User: The target is a bacterial PemK/MazF family toxin from a type II toxin-antitoxin system, and the binder is an antibody Fv.

Target: MTNYKRGDIVIVSFVFSDESGVKQRPAVIISTDAYHRQRQEVIIQAVTSRTDRILTGDYLIRDWKQAKLVSPSVATGIIRTVKRDMIIRKLGTLSNYDLNEIEHKLISIIGLKRSVAK

Starting design: VH: EVQLVESGGGLVQPGGSLRLSCAASGFTNKNLSMNWVRQAPGKGLEWVGEIIIFKKKTTTHYAESVKGRFTISRDDSKNSLYLQMNSLKTEDTAVYYCARDDELGNFLVDFEGAMYPWGQGTTVTVSS VL: DIVMTQTPLSLSVTPGQPASISCKSSQSLESDFGDISLNWVLQKPGQSPQRLIYEGSYLDSGVPDRFSGSGSGTDFTLKISRVEAEDVGVYYCMQSKKYQTFGQGTKLEIK

Predicted starting complex, target first:
Amino acid sequence: MTNYKRGDIVIVSFVFSDESGVKQRPAVIISTDAYHRQRQEVIIQAVTSRTDRILTGDYLIRDWKQAKLVSPSVATGIIRTVKRDMIIRKLGTLSNYDLNEIEHKLISIIGLKRSVAK
Amino acid sequence: EVQLVESGGGLVQPGGSLRLSCAASGFTNKNLSMNWVRQAPGKGLEWVGEIIIFKKKTTTHYAESVKGRFTISRDDSKNSLYLQMNSLKTEDTAVYYCARDDELGNFLVDFEGAMYPWGQGTTVTVSS
Amino acid sequence: DIVMTQTPLSLSVTPGQPASISCKSSQSLESDFGDISLNWVLQKPGQSPQRLIYEGSYLDSGVPDRFSGSGSGTDFTLKISRVEAEDVGVYYCMQSKKYQTFGQGTKLEIK
């Protein structure tokens, strides 16, 4: 299949439900290699270049140039499961710092309890 | 540099047919969304239809005013899009533009044609 | 269909002065990903249209920074901080959330 990995920035093509249009947007892959080995899907977090409205779960990417984005960008709290073949290509990869920060935001928006969970 | 060149316009009588071409050069993205937009003399811009090509699947949509009469298609071997216009009416008289509308270039540092200059258009006159 | 309404339809501006054009959509242009499918297009006299702004506020390559776009949801604004002679033409807002729909256009003239 593909060799996409957690932390990769990819361009994903979405066909909206009414077939009215196809949108191409950057996204960060947040699913693990183990997930990818068992499925044809990836779990992504949408990326937007809109930085003037930061909502709960959003993360302003610090190292966006390293990730090959054209402008400051936000990893949004908008999570999707998509077929791997909806990925057009890999754009770049998040720094370890940005990936770790995104992981902390994900825990918050999914409502997970960290550490000593019973 | 990305260029879009429209051709195939001309004078045709009501009920006639024309095929417009949109030739693209300077980019290699095989997944794309392209639109035909027209402008009647002295009027504003009007969307005509779209073609969406993704993973070798093709989807088309049309404005209600042209649905059933116009067909958008692609020839991959020539990197060209076509607008087949049948049963033409006088209200179809316009300059026709093809315009790229995929937003891939908004996010790529090396994407050519980010400005997406429209060509000069091709003029269709439907007159008896 | 998403209807786009521009105001004003005509605007006459002294060179060096600001200009502002409003665009209102009949439904939200925010996508599932929270981006904004609103574009501004300029057609200069005798020329083909060209995109100036995408995603509501981002300048296309080569567009001077005296242009700016703002807004969200259903209300959007294009501003020119200092109008120059080369800015004359017709400005259209255009939504790309569901097919495409253009506003009526705003003709900008120098007085």
């Amino acid at each position: 299949m593909t060799n996409y990995k957690r932390g990769d920035i990819v361009i994903v093509s979405f066909v909206f439900s009414d077939e009215s249009g196809v949108k191409q947007r950057p996204a960060v892959i947040i699913s693990t290699d183990a997930y990818h080995r068992q499925r044809q899907e990836v779990i992504i977090q949408a990326v937007t270049s809109r930085t003037d409205r930061i909502l709960t779960g959003d993360y302003l990417i610090r190292d966006w140039k390293q990730a090959k984005l054209v402008s400051p960008s936000v990893a949004t709290g908008i999570i999707r499961t998509v077929k791997r073949d909806m990925i057009i290509r890999k754009l770049g990869t998040l720094s370890n710092y940005d990936l770790n920060e995104i992981e902390h935001k994900l825990i918050s928006i999914i409502g997970l309890k960290r550490s000593v969970a019973k | 540099e990305v260029q879009l060149v429209e051709s195939g316009g001309g004078l045709v009588q009501p009920g006639g047919s024309l095929r417009l071409s949109c030739a693209a050069s300077g980019f290699t993205n095989k997944n794309l969304s392209m639109n035909w937009v027209r402008q009647a003399p002295g009027k504003g811009l009007e969307w005509v239809g779209e073609i969406i090509i993704f993973k070798k699947k093709t989807t088309t949509h049309y404005a209600e005013s042209v649905k059933g009469r116009f067909t958008i298609s692609r020839d991959d071997s020539k990197n060209s899009l076509y607008l087949q216009m049948n049963s033409l009416k006088t209200e179809d008289t316009a300059v026709y533009y093809c315009a790229r509308d995929d937003e891939l270039g908004n996010f790529l540092v090396d994407f050519e044609g980010a400005m997406y200059p429209w060509g000069q258009g091709t003029t269709v006159t439907v007159s008896s | 269909d998403i209807v786009m309404t521009q105001t004003p339809l005509s605007l006459s501006v002294t060179p060096g002065q600001p200009a502002s054009i409003s665009c209102k959509s009949s439904q939200s242009l925010e996508s599932d990903f929270g981006d904004i499918s609103l574009n501004w297009v300029l057609q200069k006299p005798g020329q083909s249209p060209q995109r100036l702004i995408y995603e509501g506020s981002y300048l296309d390559s080569g567009v001077p920074d005296r242009f700016s776009g703002s807004g969200s949801g259903t209300d959007f604004t294009l501003k020119i901080s200092r109008v120059e002679a080369e800015d004359v033409g017709v400005y259209y807002c255009m939504q790309s959330k569901k097919y495409q729909t253009f506003g009526q256009g705003t003709k900008l003239e120098i007085k």

How does this design sit on the toxin?

Advisor: The structures and effects described here are all computed predictions, which real binding may not follow. Numbering is sequential along each chain, not by an antibody scheme.

Target Arg25 is the hub. It forms salt bridges with heavy-chain Glu103 and light-chain Asp35 and Glu55, while heavy-chain Phe107 and light-chain Phe33 lie against it. To one side, heavy-chain Phe54, Leu104 and Leu108 cover hydrophobic target residues, including Ile11, Met86, Ile88 and Leu91. To the other, light-chain Glu30 pairs with target Arg50 and Arg53.

User: In the first round, does heavy-chain Phe107Tyr bind more tightly or more loosely than the start?

Advisor: Neither; it is predicted to bind about as well. In CDR-H3, phenylalanine rests against target Arg25 and Pro26. Tyrosine keeps the ring and adds a hydroxyl, but touches only Pro26. The start remains the running best.

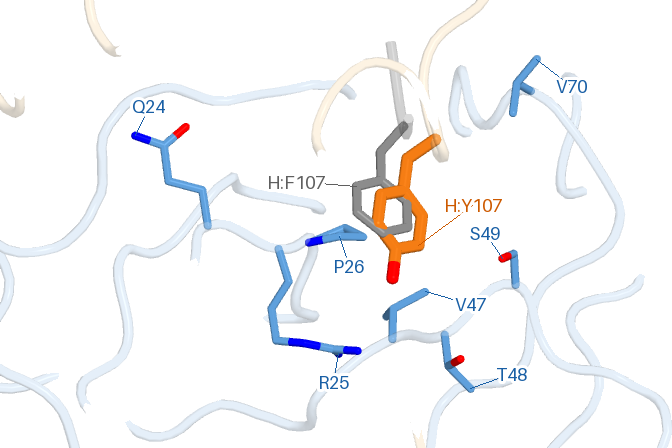
Heavy-chain Phe107Tyr near target Arg25 and Pro26, with the old side chain gray, the new one orange and target residues blue. The close-ups each come from a single predicted structure, whose polar contacts are dashed; only those that persist from model to model count as bonds in the text.

User: Tell me if heavy-chain Leu108Trp compromises binding.

Advisor: Yes, predicted binding is severely compromised. This CDR-H3 leucine meets target Leu91. The much larger indole may not fit there, but the variant cannot be placed reliably, so that is conjecture.

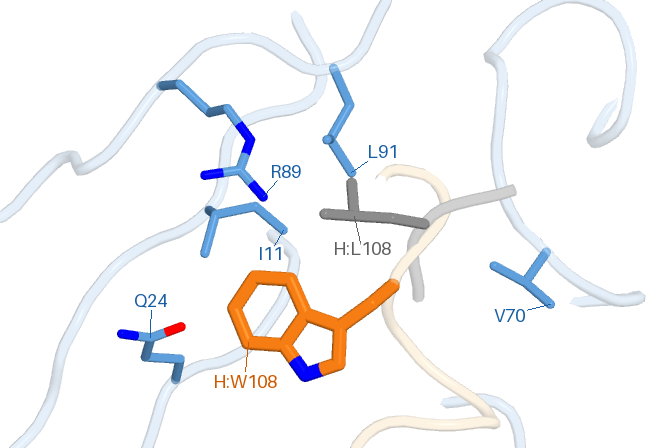
Heavy-chain Leu108Trp with target Ile11, Val70, Arg89 and Leu91.

User: What is expected of heavy-chain Asn106Phe together with light-chain Ile36Trp/Tyr99Thr?

Advisor: Binding is likely much impaired. Heavy-chain Asn106 only grazes target Val70, while light-chain Ile36 and Tyr99 contact target Arg50 and Ser20, respectively. The variant has no dependable modelled arrangement, and the loss cannot be assigned to any one mutation.

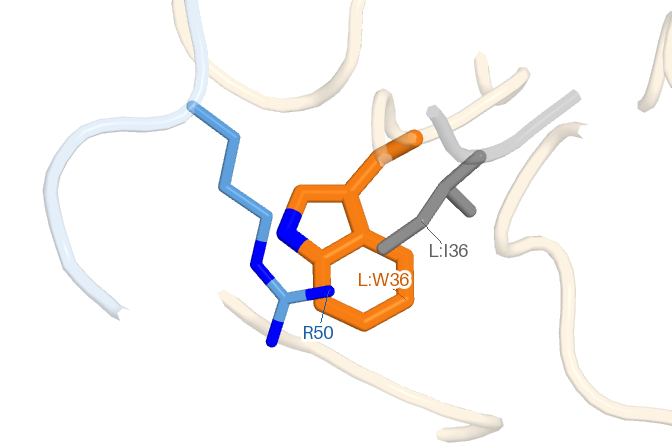
Light-chain Ile36Trp beside target Arg50.

User: Does light-chain Asp35Thr/Ser37Glu/Tyr58His bind more tightly or more loosely?

Advisor: More tightly, by prediction, and it becomes the running best. In CDR-L1, Thr35 gives up the aspartate's salt bridge to target Arg25, while Glu37 forms one with target Lys23, which serine hardly reaches. In CDR-L2, His58 hydrogen-bonds to target Ser49, where tyrosine bonds to the backbone, and loses the contact with target Arg50. Elsewhere, heavy-chain Asn29 gains a hydrogen bond to target Gln24. This round alone cannot say which mutation helps.

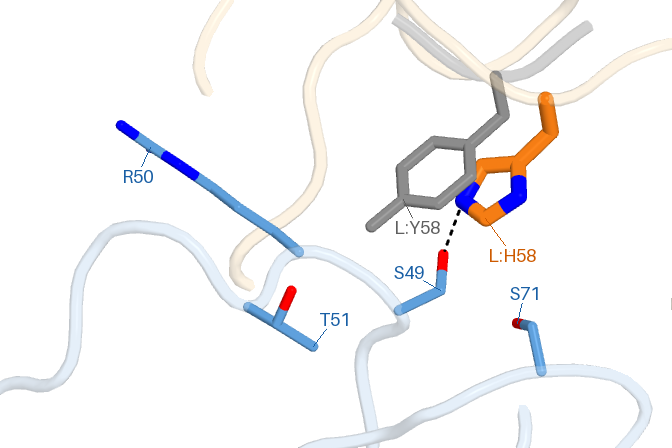
Light-chain Tyr58His with target Ser49, Arg50 and Ser71.

User: Does heavy-chain Lys55Arg compromise binding?

Advisor: No, modelled binding is intact, at about the same level. The CDR-H2 lysine pairs with target Asp85 and leans on Met86. Arginine does both and also touches target Lys83, so either positive side chain seems to serve. The running best keeps lysine.

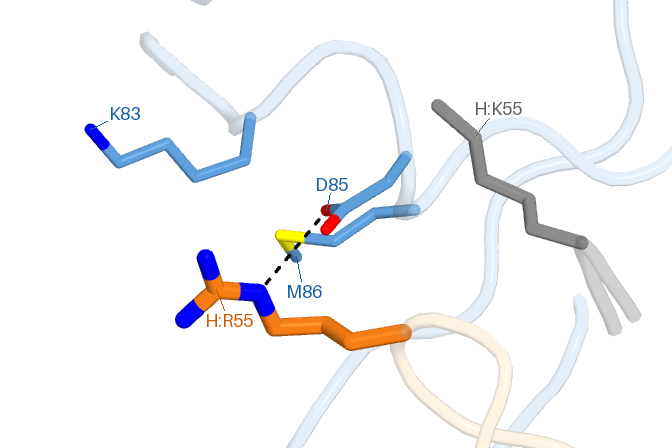
Heavy-chain Lys55Arg near target Lys83, Asp85 and Met86, with the old binder laid onto the new pose.

User: Report the expected outcome of light-chain Ser31Trp.

Advisor: Likely comparable to the running best, so serine stays. In CDR-L1, serine touches only target Phe16, whereas tryptophan spreads across target Phe14, Phe16, Lys23 and Arg25. Hydrogen bonds to target Gln24 and Ser17 disappear elsewhere, perhaps cancelling the benefit of covering more surface.

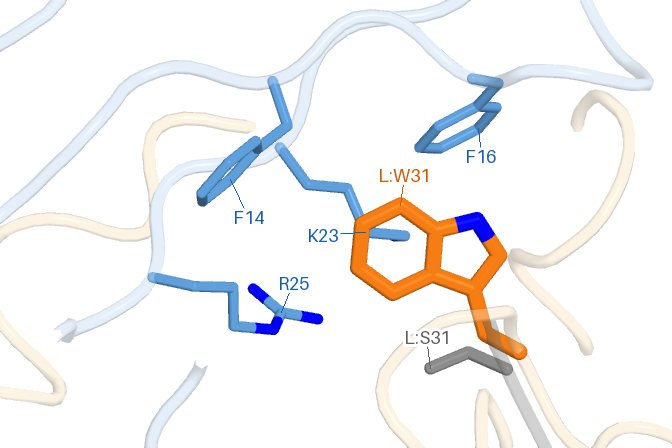
Light-chain Ser31Trp among target Phe14, Phe16, Lys23 and Arg25.

User: Is binding tighter or looser with heavy-chain Phe54Val?

Advisor: Looser, in the prediction. The CDR-H2 ring spans target Ser13, Val22 and Met86, but valine reaches only Val22, and the binder shifts. Valine is still hydrophobic, yet it appears too short to bridge this patch.

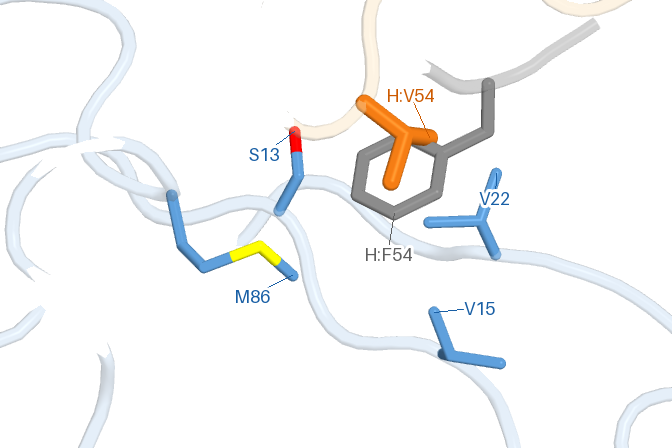
Heavy-chain Phe54Val with target Ser13, Val22 and Met86.

User: Tell me if heavy-chain Asn29Gln compromises binding.

Advisor: Yes, it is predicted to. The CDR-H1 asparagine hydrogen-bonds to target Gln24, while glutamine finds no lasting partner. Both carry an amide, so the extra methylene may put that group out of position.

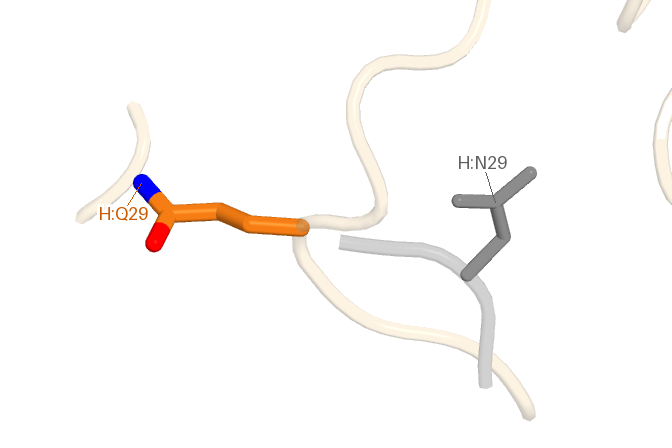
Heavy-chain Asn29Gln, with the old binder laid onto the new pose and no target residue close enough to draw.

User: What is the expected outcome of heavy-chain Glu103Asp/Phe107Ile/Leu108Pro?

Advisor: Likely impaired relative to the running best. Glu103 bonds to the backbone of target Gln24; the shorter Asp103 instead pairs with target Lys23 and makes a backbone hydrogen bond to Arg25. Ile107 keeps the ring's contacts with target Ile11 and Pro26 but trades Arg25 for Leu91. Pro108 settles on target Val70, which leucine only brushes. Proline may distort CDR-H3, but the three effects cannot be separated.

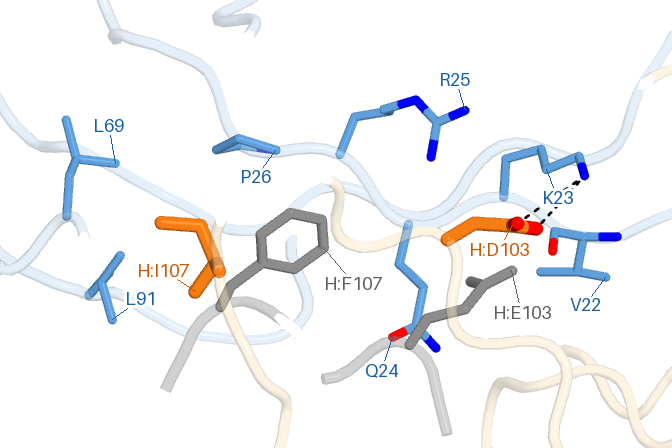
Heavy-chain Glu103Asp/Phe107Ile with target Lys23, Gln24, Arg25, Pro26 and Leu91.

User: Does heavy-chain Phe107Asn bind more tightly or more loosely than the running best?

Advisor: Far more loosely, as computed. Phenylalanine covers target Ile11, Arg25 and Pro26, and asparagine leaves them to hydrogen-bond with target Ser49. A small polar group seems a poor exchange for that broad packing.

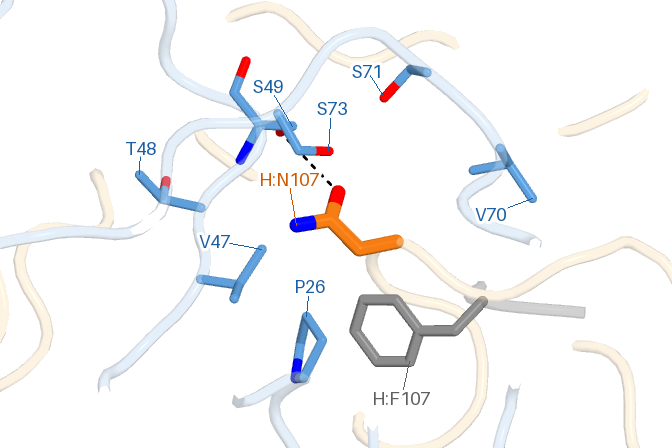
Heavy-chain Phe107Asn with target Pro26, Thr48 and Ser49.

User: Does heavy-chain Phe107Leu compromise binding?

Advisor: Yes, the predicted loss is large. Of the ring's target partners, leucine retains only Pro26. This suggests that hydrophobicity is not enough, and that the site favors a flat aromatic face, which can lie against proline and arginine.

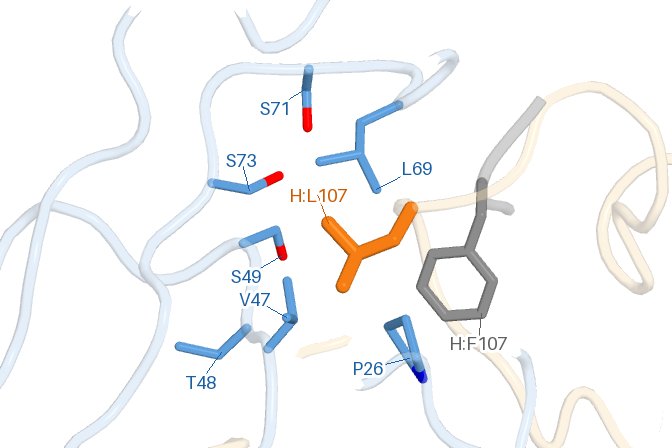
Heavy-chain Phe107Leu near target Pro26, Val47 and Ser49, with the old binder laid onto the new pose.

User: Report the expected outcome of heavy-chain Phe107Tyr, this time on the current running best.

Advisor: Likely improved, and it is carried forward. Tyrosine covers target Ile11, Arg25 and Pro26 just as phenylalanine does. Light-chain Phe33 regains contact with target Ala46, and light-chain Glu37 loses its bridge to target Lys23. These contacts do not clearly explain the gain. The same mutation is neutral in the first round, so its value apparently depends on the altered light chain.

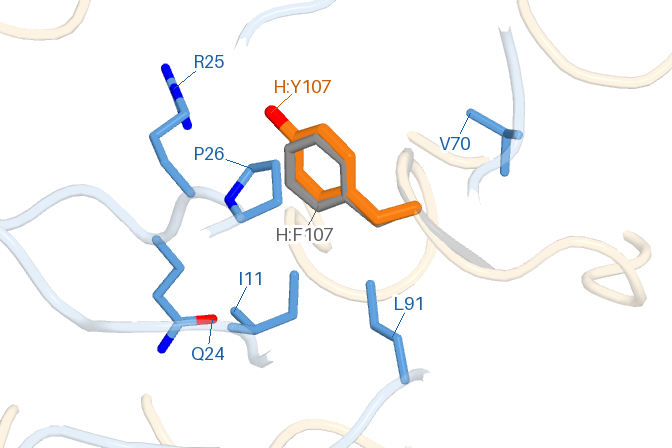
Heavy-chain Phe107Tyr with target Ile11, Arg25 and Pro26.

User: Is binding tighter or looser with heavy-chain Phe54Tyr/Tyr107Phe plus light-chain Glu30Arg?

Advisor: Much looser, by prediction. Heavy-chain Tyr54 adds target Val15 to the existing contacts, and heavy-chain Phe107 keeps target Pro26 but moves from Ile11 and Arg25 to Thr48, Ser49 and Leu69 as the binder shifts. Light-chain Arg30 loses the glutamate's salt bridges to target Arg50 and Arg53 and finds no stable replacement. Charge repulsion is a plausible cause, though no variant tests it alone.

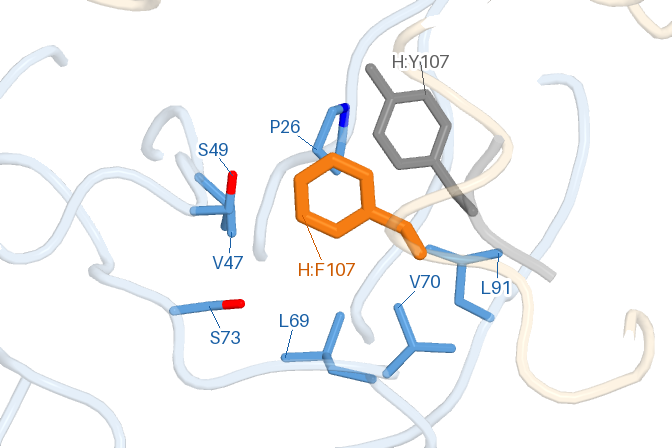
Heavy-chain Tyr107Phe with target Pro26, Ser49 and Leu69.

User: Tell me if light-chain His58Tyr compromises binding.

Advisor: Yes, modelled binding weakens. Histidine both touches and hydrogen-bonds to target Ser49. The restored tyrosine merely touches it, and light-chain Glu55 loses its own bond to that serine. The smaller imidazole probably suits this polar spot better, which suggests His58 contributes to the earlier three-mutation gain.

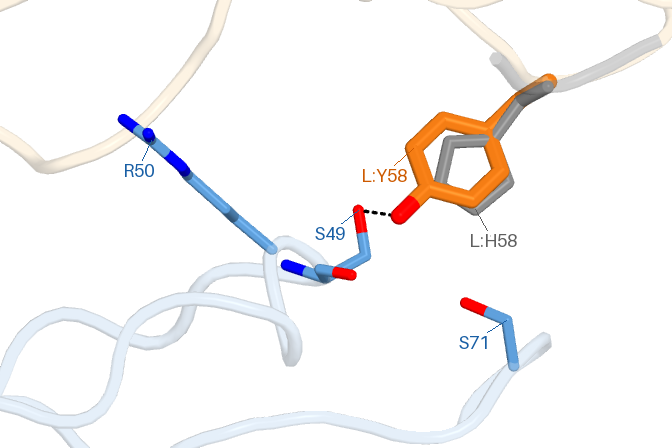
Light-chain His58Tyr with target Ser49, Arg50 and Ser71.

User: What is expected of light-chain Thr35Asp?

Advisor: Binding is likely improved, making this the running best. Threonine scarcely reaches target Arg25 and Thr48, whereas aspartate, the starting residue, forms a salt bridge with the first and a hydrogen bond with the second. Its carboxylate appears well matched to both. A group of mutations that helps overall can thus include one that is better undone.

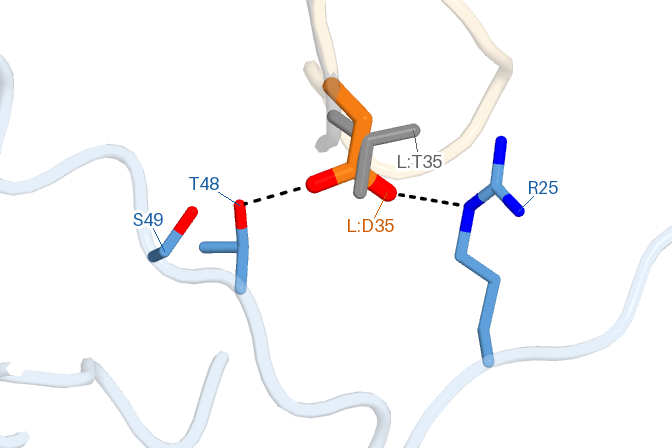
Light-chain Thr35Asp with target Arg25, Thr48 and Ser49.

User: Does light-chain Asp32Lys bind more tightly or more loosely?

Advisor: More loosely, according to the prediction. Both side chains rest on target Phe16, but only the CDR-L1 aspartate hydrogen-bonds to target Ser17, including its backbone. Lysine's charged amine cannot accept hydrogen bonds, and it may also be unwelcome near so many target arginines.

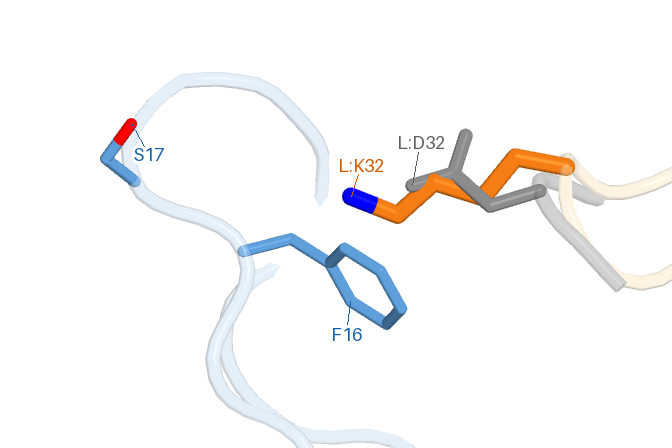
Light-chain Asp32Lys beside target Phe16 and Ser17.

User: Does light-chain Asp35Ser compromise binding?

Advisor: Yes, binding is expected to suffer. Serine loses the salt bridge to target Arg25 and the side-chain bond to target Thr48, and new hydrogen bonds elsewhere do not make up for them. Serine and threonine both trail aspartate, which points to the negative charge as the useful feature.

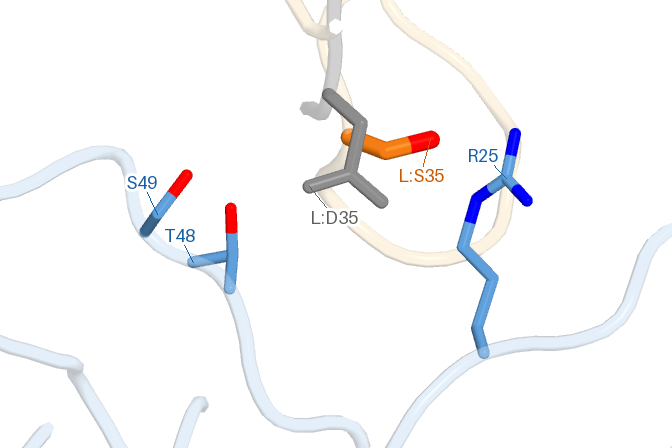
Light-chain Asp35Ser with target Arg25, Thr48 and Ser49.

User: Which design ranks highest overall?

Advisor: The one carrying heavy-chain Phe107Tyr and light-chain Ser37Glu/Tyr58His, with light-chain Asp35 as in the start. It is predicted to bind far better than the starting design, and its interface is modelled with confidence.

Final design: VH: EVQLVESGGGLVQPGGSLRLSCAASGFTNKNLSMNWVRQAPGKGLEWVGEIIIFKKKTTTHYAESVKGRFTISRDDSKNSLYLQMNSLKTEDTAVYYCARDDELGNYLVDFEGAMYPWGQGTTVTVSS VL: DIVMTQTPLSLSVTPGQPASISCKSSQSLESDFGDIELNWVLQKPGQSPQRLIYEGSHLDSGVPDRFSGSGSGTDFTLKISRVEAEDVGVYYCMQSKKYQTFGQGTKLEIK

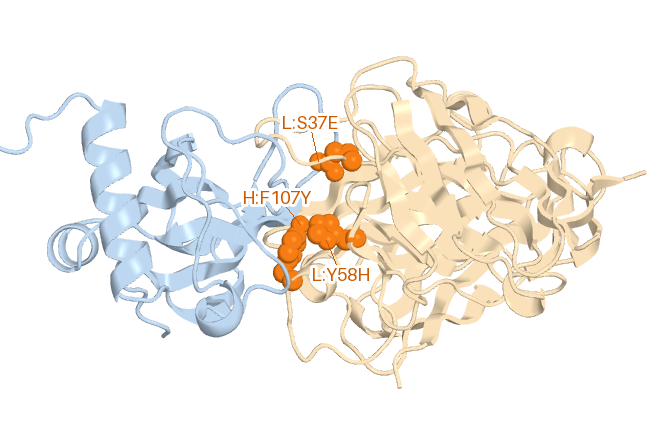
The final complex, with the target pale blue, the binder pale orange and side chains that differ from the start as orange spheres.

User: What does this target want from a binder?

Advisor: The predictions favor acidic and aromatic side chains around target Arg25. Light-chain Asp35 has the clearest support among the acids that pair with it. Heavy-chain Glu103 and light-chain Glu37 also bridge to it in the final design, though neither is changed alone, and Glu37 sits near the like charge of target Glu19. Heavy-chain position 107 does best with an aromatic ring over target Ile11, Arg25 and Pro26, preferably tyrosine once the light chain is altered.

Around that core, they favor a large hydrophobic ring at heavy-chain 54, a positive residue at heavy-chain 55 facing target Asp85, and asparagine over glutamine at heavy-chain 29. Light-chain Asp32 and His58 suit target Ser17 and Ser49, respectively, and light-chain Glu30 is probably worth keeping opposite target Arg50 and Arg53.

They argue against nonaromatic replacements at heavy-chain 54 and 107, tryptophan at heavy-chain 108, and neutralizing light-chain Asp35 or reversing the charge of light-chain Asp32. Extra contact alone, as with tryptophan at light-chain 31, need not improve predicted binding.